Mutating a minibinder against a bacterial CheW-like domain-containing protein

Target sequence: MKVTPRTLEAAQEAEALELLERRASRLREQGENTVEEAVHWIAEFPLGEERYALSLESLRAALPLKMVSPVPLSAPHVVGVLRFQGQVLAALSLASLLGGHGWRQDPAVLLVVDRGDGELCALDCEAIPRPTTLPMSAVEAARVRAEGAVMEVFTQDRQLIHLIDLKRLFSATRGTGARHAR

Starting binder sequence: GFLEKADKLYELIKQMPEDEMAEGFNFLLMLSKPRKKGTVPEEELMRLIDEAAEEFREIIRRYRAQ

Here is the predicted structure of the unmutated complex.
């Protein structure tokens, strides 16, 4: 009595894609600043006591932590390696990449992400992330103010969400996360 | 609406064992992601979420019975 993700995923994805495209087309026909402001889909998760997020478009999958094989003598931000869809990916500590400290939290999951150029890596995460939305205007305002890889987005409830720009985080000189295994 | 049902499914996913949790999230991710092709009618999307919720509740029940 288990959901079989592969079979369900294939059928559901095809139909879901059609529905989403129709909704997107209607929103574009309404133009900017219409009755419903355009939204940016995110995956929100805790990191320490803060609220962090990734753009949902960048997130490819979640995987169990047991898929990571540790690599001795790797860089401090490298958790290990794993196989995903025929590729070997680096698993990285998101806290370390953001310049944080060695939080000794038990991660709950790995998130396979697109770094902005089709190159994949995995990030450890303390919790399964929550899909939700932010107003696009708030994201754009935060992007203008951002000086680094993190956009500080303020919600209507005066809550701060740290939206990560993966492309900036993985700039070519700052340790592209997915090094070839070996 | 969709976000309300997605939030309910999310809360179930958090209660599942590690392997099932990742798979459950991948299903929710598939339903939540913007796509370039067509869309599923909202009624069908809601039905799919409800069916997944029932399956996830069964997974949780069996896990806790162990």
């Amino acid at each position: 009595m288990k959901v079989t993700p592969r079979t369900l995923e294939a059928a559901q994805e095809a139909e879901a894609l059609e529905l989403l495209e129709r909704r997107a087309s209607r929103l574009r026909e309404q133009g900017e600043n219409t009755v419903e402001e355009a939204v940016h889909w995110i995956a929100e998760f805790p990191l320490g006591e803060e609220r962090y997020a990734l753009s949902l478009e960048s997130l490819r999958a979640a995987l169990p932590l047991k898929m990571v094989s540790p690599v001795p003598l790797s860089a401090p931000h490298v958790v290990g390696v794993l196989r995903f869809q025929g590729q070997v990916l680096a698993a990285l500590s998101l806290a370390s990449l953001l310049g944080g400290h060695g939080w000794r939290q038990d991660p709950a999951v790995l998130l396979v992400v697109d770094r902005g150029d089709g190159e994949l890596c995995a990030l450890d995460c303390e919790a399964i992330p929550r899909p939700t939305t932010l107003p696009m205007s708030a994201v754009e305002a935060a992007r203008v103010r951002a000086e680094g890889a993190v956009m500080e987005v303020f919600t209507q409830d005066r809550q701060l969400i740290h939206l990560i720009d993966l492309k900036r985080l993985f700039s070519a000189t700052r340790g592209t996360g997915a090094r070839h295994a070996r | 609406g969709f976000l309300e049902k997605a939030d309910k499914l999310y809360e179930l996913i958090k209660q599942m064992p590690e392997d099932e949790m990742a798979e459950g999230f991948n299903f929710l991710l598939m339903l939540s992601k913007p796509r370039k092709k067509g869309t599923v009618p909202e009624e069908e999307l809601m039905r799919l979420i409800d069916e997944a919720a029932e399956e996830f509740r069964e997974i949780i029940r069996r896990y806790r019975a162990q």

All structures and outcomes here come from computed predictions, not from measurements.

Trial 1. How would the binder mutations D19->N + A22->R + F25->H change the interaction with the target? Prediction: They would weaken it, so the starting design remains the template, the best design so far. All three lie in helix 2. F25 packs against target L59, A62, I128, P129 and P131, whereas histidine keeps only I128 and P129, hydrogen bonding to the latter's backbone. R22 retains target P64 but loses L63, and N19 gives up a salt bridge to target K66. The binder shifts. Reduced nonpolar packing is a plausible cause, though no mutation is isolated.

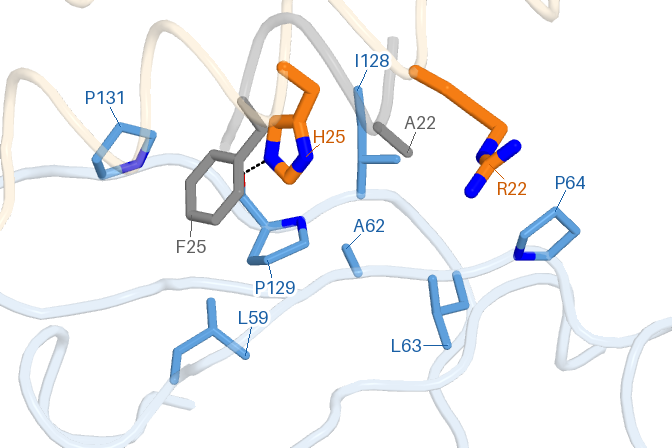
F25->H and A22->R near target L59, A62, L63, P64, I128, P129 and P131, with old side chains gray, new ones orange and target residues blue. The close-ups each come from a single predicted structure, whose polar contacts are dashed; some don't hold up in repeat predictions, and the text doesn't count them.

Trial 2. If Y10->M + L31->F + S32->Q were the only differences from the template, would binding remain the same? Prediction: No, it would decrease sharply. Y10 in helix 1 packs against target I128, P129 and R130 and hydrogen bonds to the I128 backbone. Methionine touches I128 and P131 but loses that bond. The binder moves, and its E11 loses a salt bridge to target R130. In helix 2, F31 newly reaches target L20, and Q32 settles against target W41 and L56. These gains apparently cannot offset the disruption around helix 1.

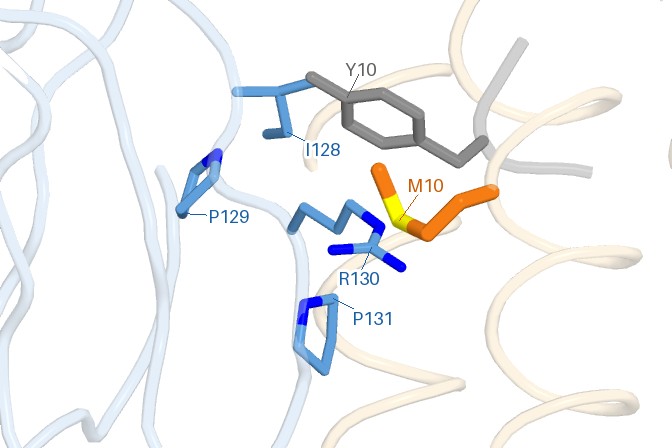
Y10->M beside target I128, P129, R130 and P131.

Trial 3. Can K14->Y + A22->K + P41->K be regarded as beneficial for engaging the target? Prediction: No, the combination is highly detrimental. In the template, K14 of helix 1 lies near the like-charged target R130, A22 rests against target L63 and P64, and the loop residue P41 has no stable contact. The variant cannot be placed confidently, so its contacts offer no explanation. A long, charged lysine may fit poorly in the alanine's nonpolar site, but the other mutations could also be responsible.

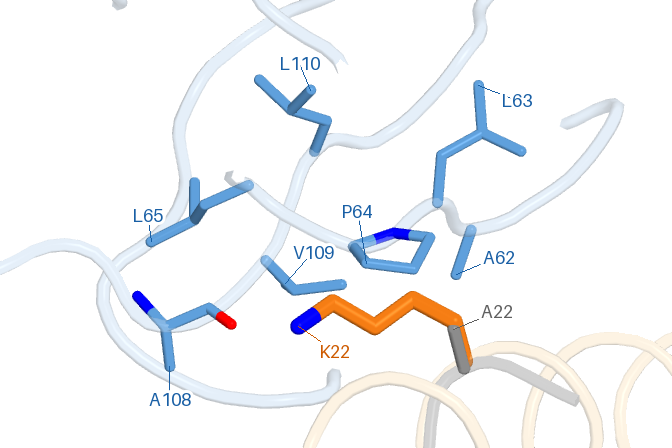
A22->K, laid onto the template's pose, near target A62, L63, P64 and V109.

Trial 4. How would F2->E affect the interaction? Prediction: It would weaken it. F2, near the start of helix 1, packs against target W41. Glutamate only grazes that tryptophan, and the binder shifts. A charged carboxylate is probably a poor substitute for an aromatic ring against this broad, largely nonpolar side chain.

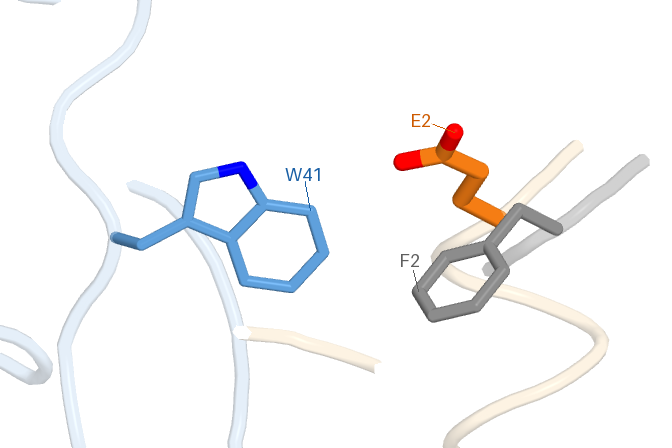
F2->E beside target W41, with the old binder laid onto the new pose.

Trial 5. With F25->H + F27->T + I59->V as the only changes, would binding stay the same? Prediction: No, it would decrease. H25 keeps target A62, I128 and P129 and again bonds to the P129 backbone, but loses the phenylalanine's contacts with L59 and P131. The pose changes. Binder positions 27 in helix 2 and 59 in helix 3 have no stable target contact before or after, although smaller residues there might affect the fold. The echo of trial 1 suggests that a polar ring suits this hydrophobic patch less well.

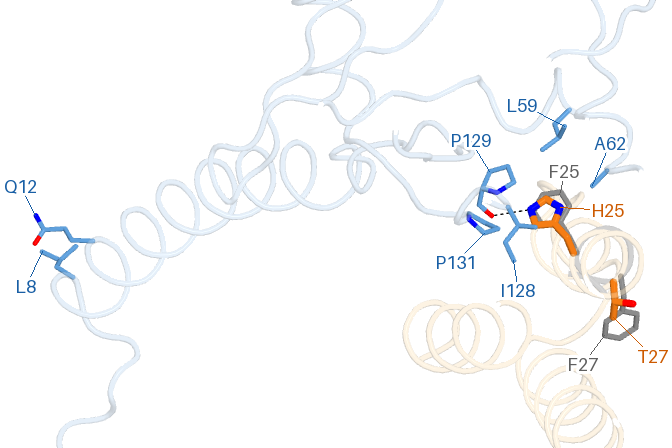
F25->H and F27->T with target L8, Q12, L59, A62, I128, P129 and P131.

Trial 6. Can N26->M be considered helpful for engaging the target? Prediction: No, it is highly detrimental. N26 in helix 2 packs against target A61 and hydrogen bonds to the backbone of A62. Methionine keeps the packing but loses the bond, and neighboring binder F25 loses touch with target I128. Binder I13 and K14 pick up I128 without rescuing the result. The asparagine amide probably satisfies an exposed edge of the target strand in a way that methionine cannot.

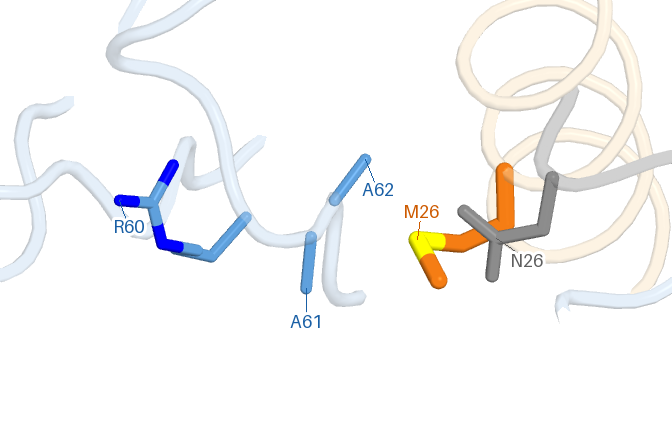
N26->M beside target R60, A61 and A62.

Trial 7. What would G38->L do to the interaction? Prediction: It would likely leave it unchanged. G38 sits in the binder's loop after helix 2 without a lasting target contact, and leucine merely brushes target N33. The added hydrophobic bulk seems to find little to pack against.

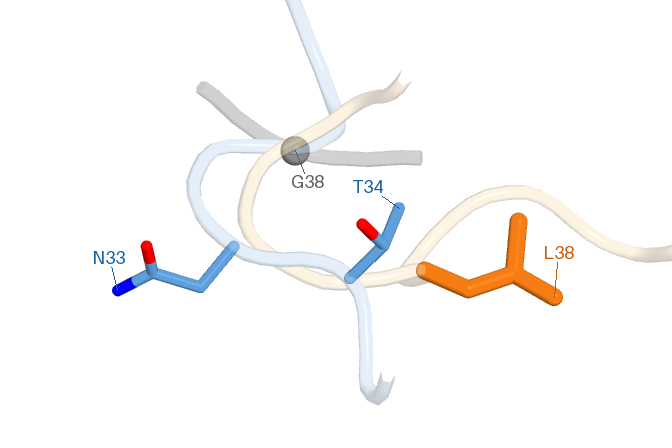
G38->L near target N33 and T34, with the old binder laid onto the new pose.

Trial 8. If V40->M were the only difference from the template, would binding remain the same? Prediction: Yes, it would stay about the same. The binder shifts, but neither valine nor the longer methionine holds a contact with the target from this loop position, which probably explains the tolerance.

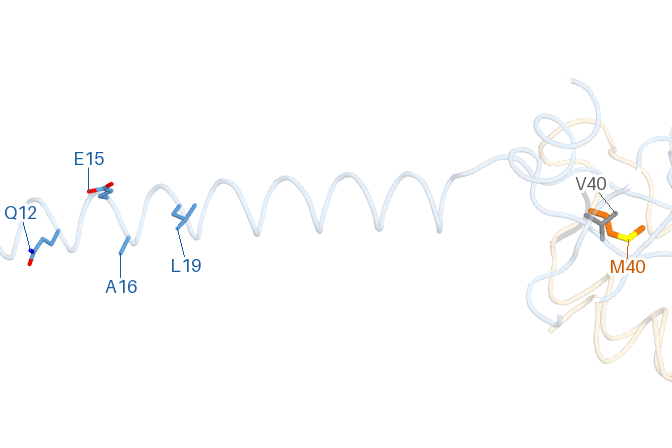
V40->M with target Q12, E15, A16 and L19.

Trial 9. Can E18->R + P41->G + E55->Q be regarded as beneficial? Prediction: No, the combination is essentially inconsequential. E18 in helix 2 packs against target P64 and hydrogen bonds to the L65 backbone. Arginine instead bonds to the backbone of target P107 and packs against A108. Q55 in helix 3 gains contact with target A16 and L20, while binder position 41 stays unengaged. Gains and losses may balance, or these contacts may matter little.

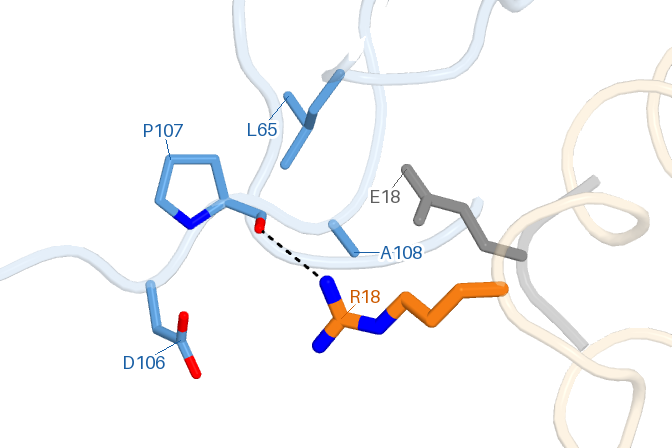
E18->R near target L65, D106, P107 and A108, with the old binder laid onto the new pose.

Trial 10. How would L29->E change the interaction? Prediction: It would weaken it greatly. L29 in helix 2 packs against target L56 and L59. With glutamate, no reliable binding arrangement emerges, so new contacts cannot be assigned. The likely problem is the cost of taking a charge out of water and placing it against leucines.

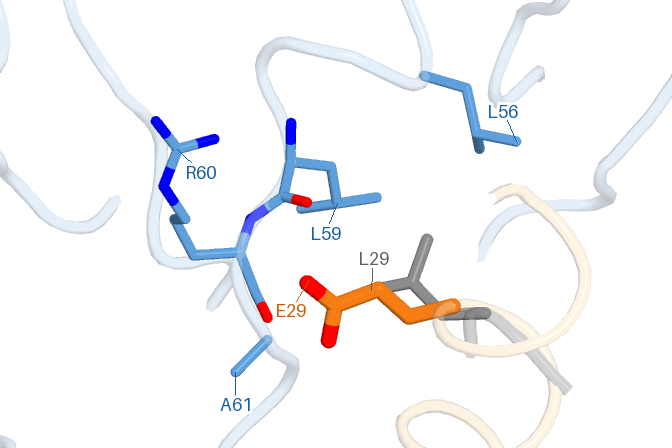
L29->E, laid onto the template's pose, near target L56, L59, R60 and A61.

Trial 11. Would binding remain the same if R35->V were the sole change? Prediction: Yes, roughly the same. R35, late in helix 2, has no persistent target contact, and valine only skims target W41. The binder shifts and its I13 and K14 meet target I128, without evident benefit. Valine may be too short to make much use of the tryptophan.

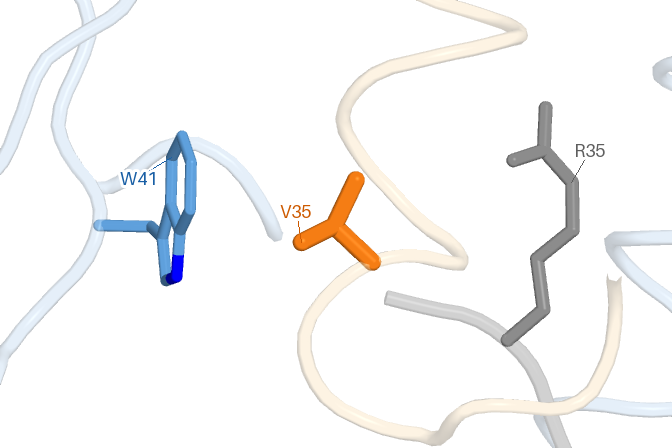
R35->V near target W41, with the old binder laid onto the new pose.

Trial 12. Can K14->Q + A22->V + R35->M be regarded as beneficial for engaging the target? Prediction: Yes, the combination is beneficial and becomes the template. Q14 removes a positive charge near target R130 and packs against I128. V22 adds target A62 to the alanine's contacts with L63 and P64. M35 reaches target W41, which arginine did not hold. As the binder shifts, its I13, K36 and P41 gain contacts with target I128, W41 and L27, respectively. Less repulsion and fuller nonpolar packing could both contribute, but the credit cannot be divided.

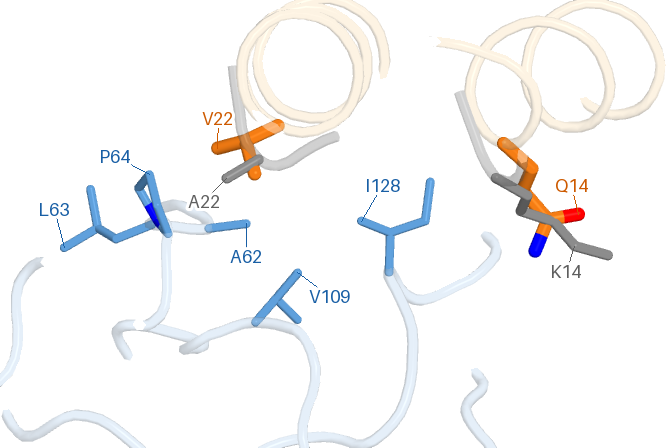
A22->V and K14->Q with target A62, L63, P64, V109 and I128.

Trial 13. How would E18->K + F25->Q + E55->N alter the interaction? Prediction: They would weaken it greatly, and the trial 12 template stays. Q25, like histidine before it, bonds to the backbone of target P129 but loses L59 and P131. E18 only brushes target P64, L65 and A108 in this template, and lysine holds no contact. N55 removes a negative charge near target E9 but makes no stable contact. The binder also moves. Losing the phenylalanine is the likeliest cause, although it is never tested alone.

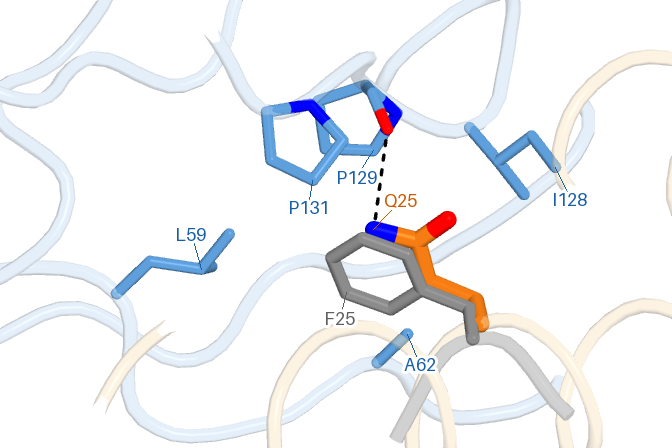
F25->Q beside target L59, A62, I128, P129 and P131.

Trial 14. If K36->A were the only difference from the template, would binding remain the same? Prediction: No, it would increase, and this variant becomes the template. K36, at the end of helix 2, packs against target W41 and E57, while alanine keeps only W41. The binder shifts, adding packing of its N26 against target A62 and its S32 against target P131. Trimming the long lysine may let the helix seat better, though the contacts alone do not establish this.

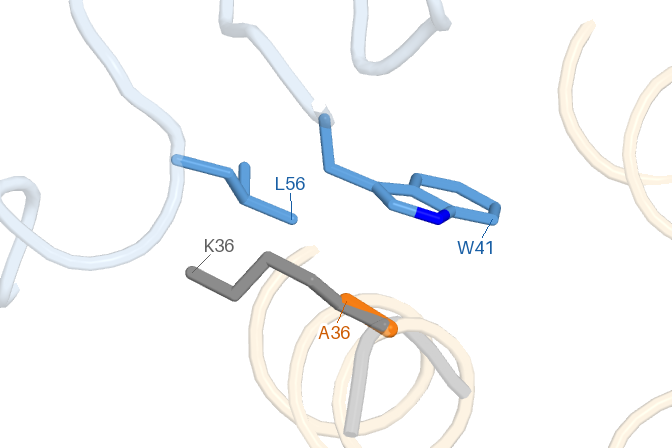
K36->A near target W41 and L56, with the old binder laid onto the new pose.

Trial 15. Can D19->N be considered beneficial? Prediction: No, it makes little difference, and the template stays. D19 forms a salt bridge with target K66, whereas neutral asparagine scarcely reaches that lysine, and the binder shifts. The charge pair seems to contribute little, which hints that the other mutations caused the decline in trial 1.

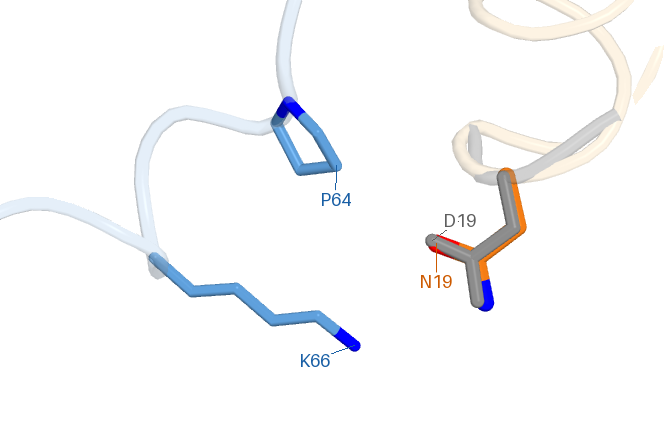
D19->N near target P64 and K66.

The best design overall comes from trial 14 and carries K14->Q + A22->V + R35->M + K36->A. Its interface is confidently modelled, and it is predicted to bind far better than the starting design.

Final binder sequence: GFLEKADKLYELIQQMPEDEMVEGFNFLLMLSKPMAKGTVPEEELMRLIDEAAEEFREIIRRYRAQ

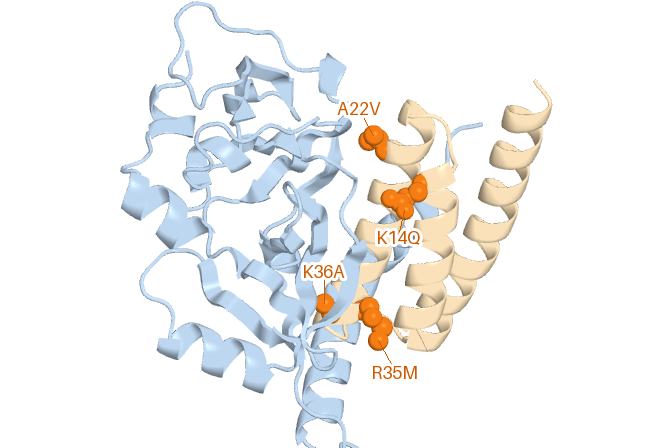
The final complex, with the target pale blue, the binder pale orange and side chains that differ from the start as orange spheres.

The predictions favor a binder whose helix 2 presents nonpolar side chains around a well-placed polar one. Binder L29 meets target L56 and L59, F25 spans target L59, A62, I128, P129 and P131, and N26 hydrogen bonds to the target's A62 backbone. Helix 1 supports this with F2 against target W41 and Y10 packing along target I128 to R130 while bonding to the backbone. The evidence for L29, N26 and F2 comes from single mutations, and that for F25 and Y10 only from combinations.

Around this core, the predictions favor a small alanine at binder position 36 and, as a group, neutral glutamine at 14, compact valine at 22 and methionine at 35. Binder positions 19, 38 and 40 tolerate the substitutions tried. They argue against a negative charge at binder position 2 or 29, against giving up the hydrogen bond at 26 and, less certainly, against polar residues at 25, long positive ones at 22 and replacing the tyrosine at 10.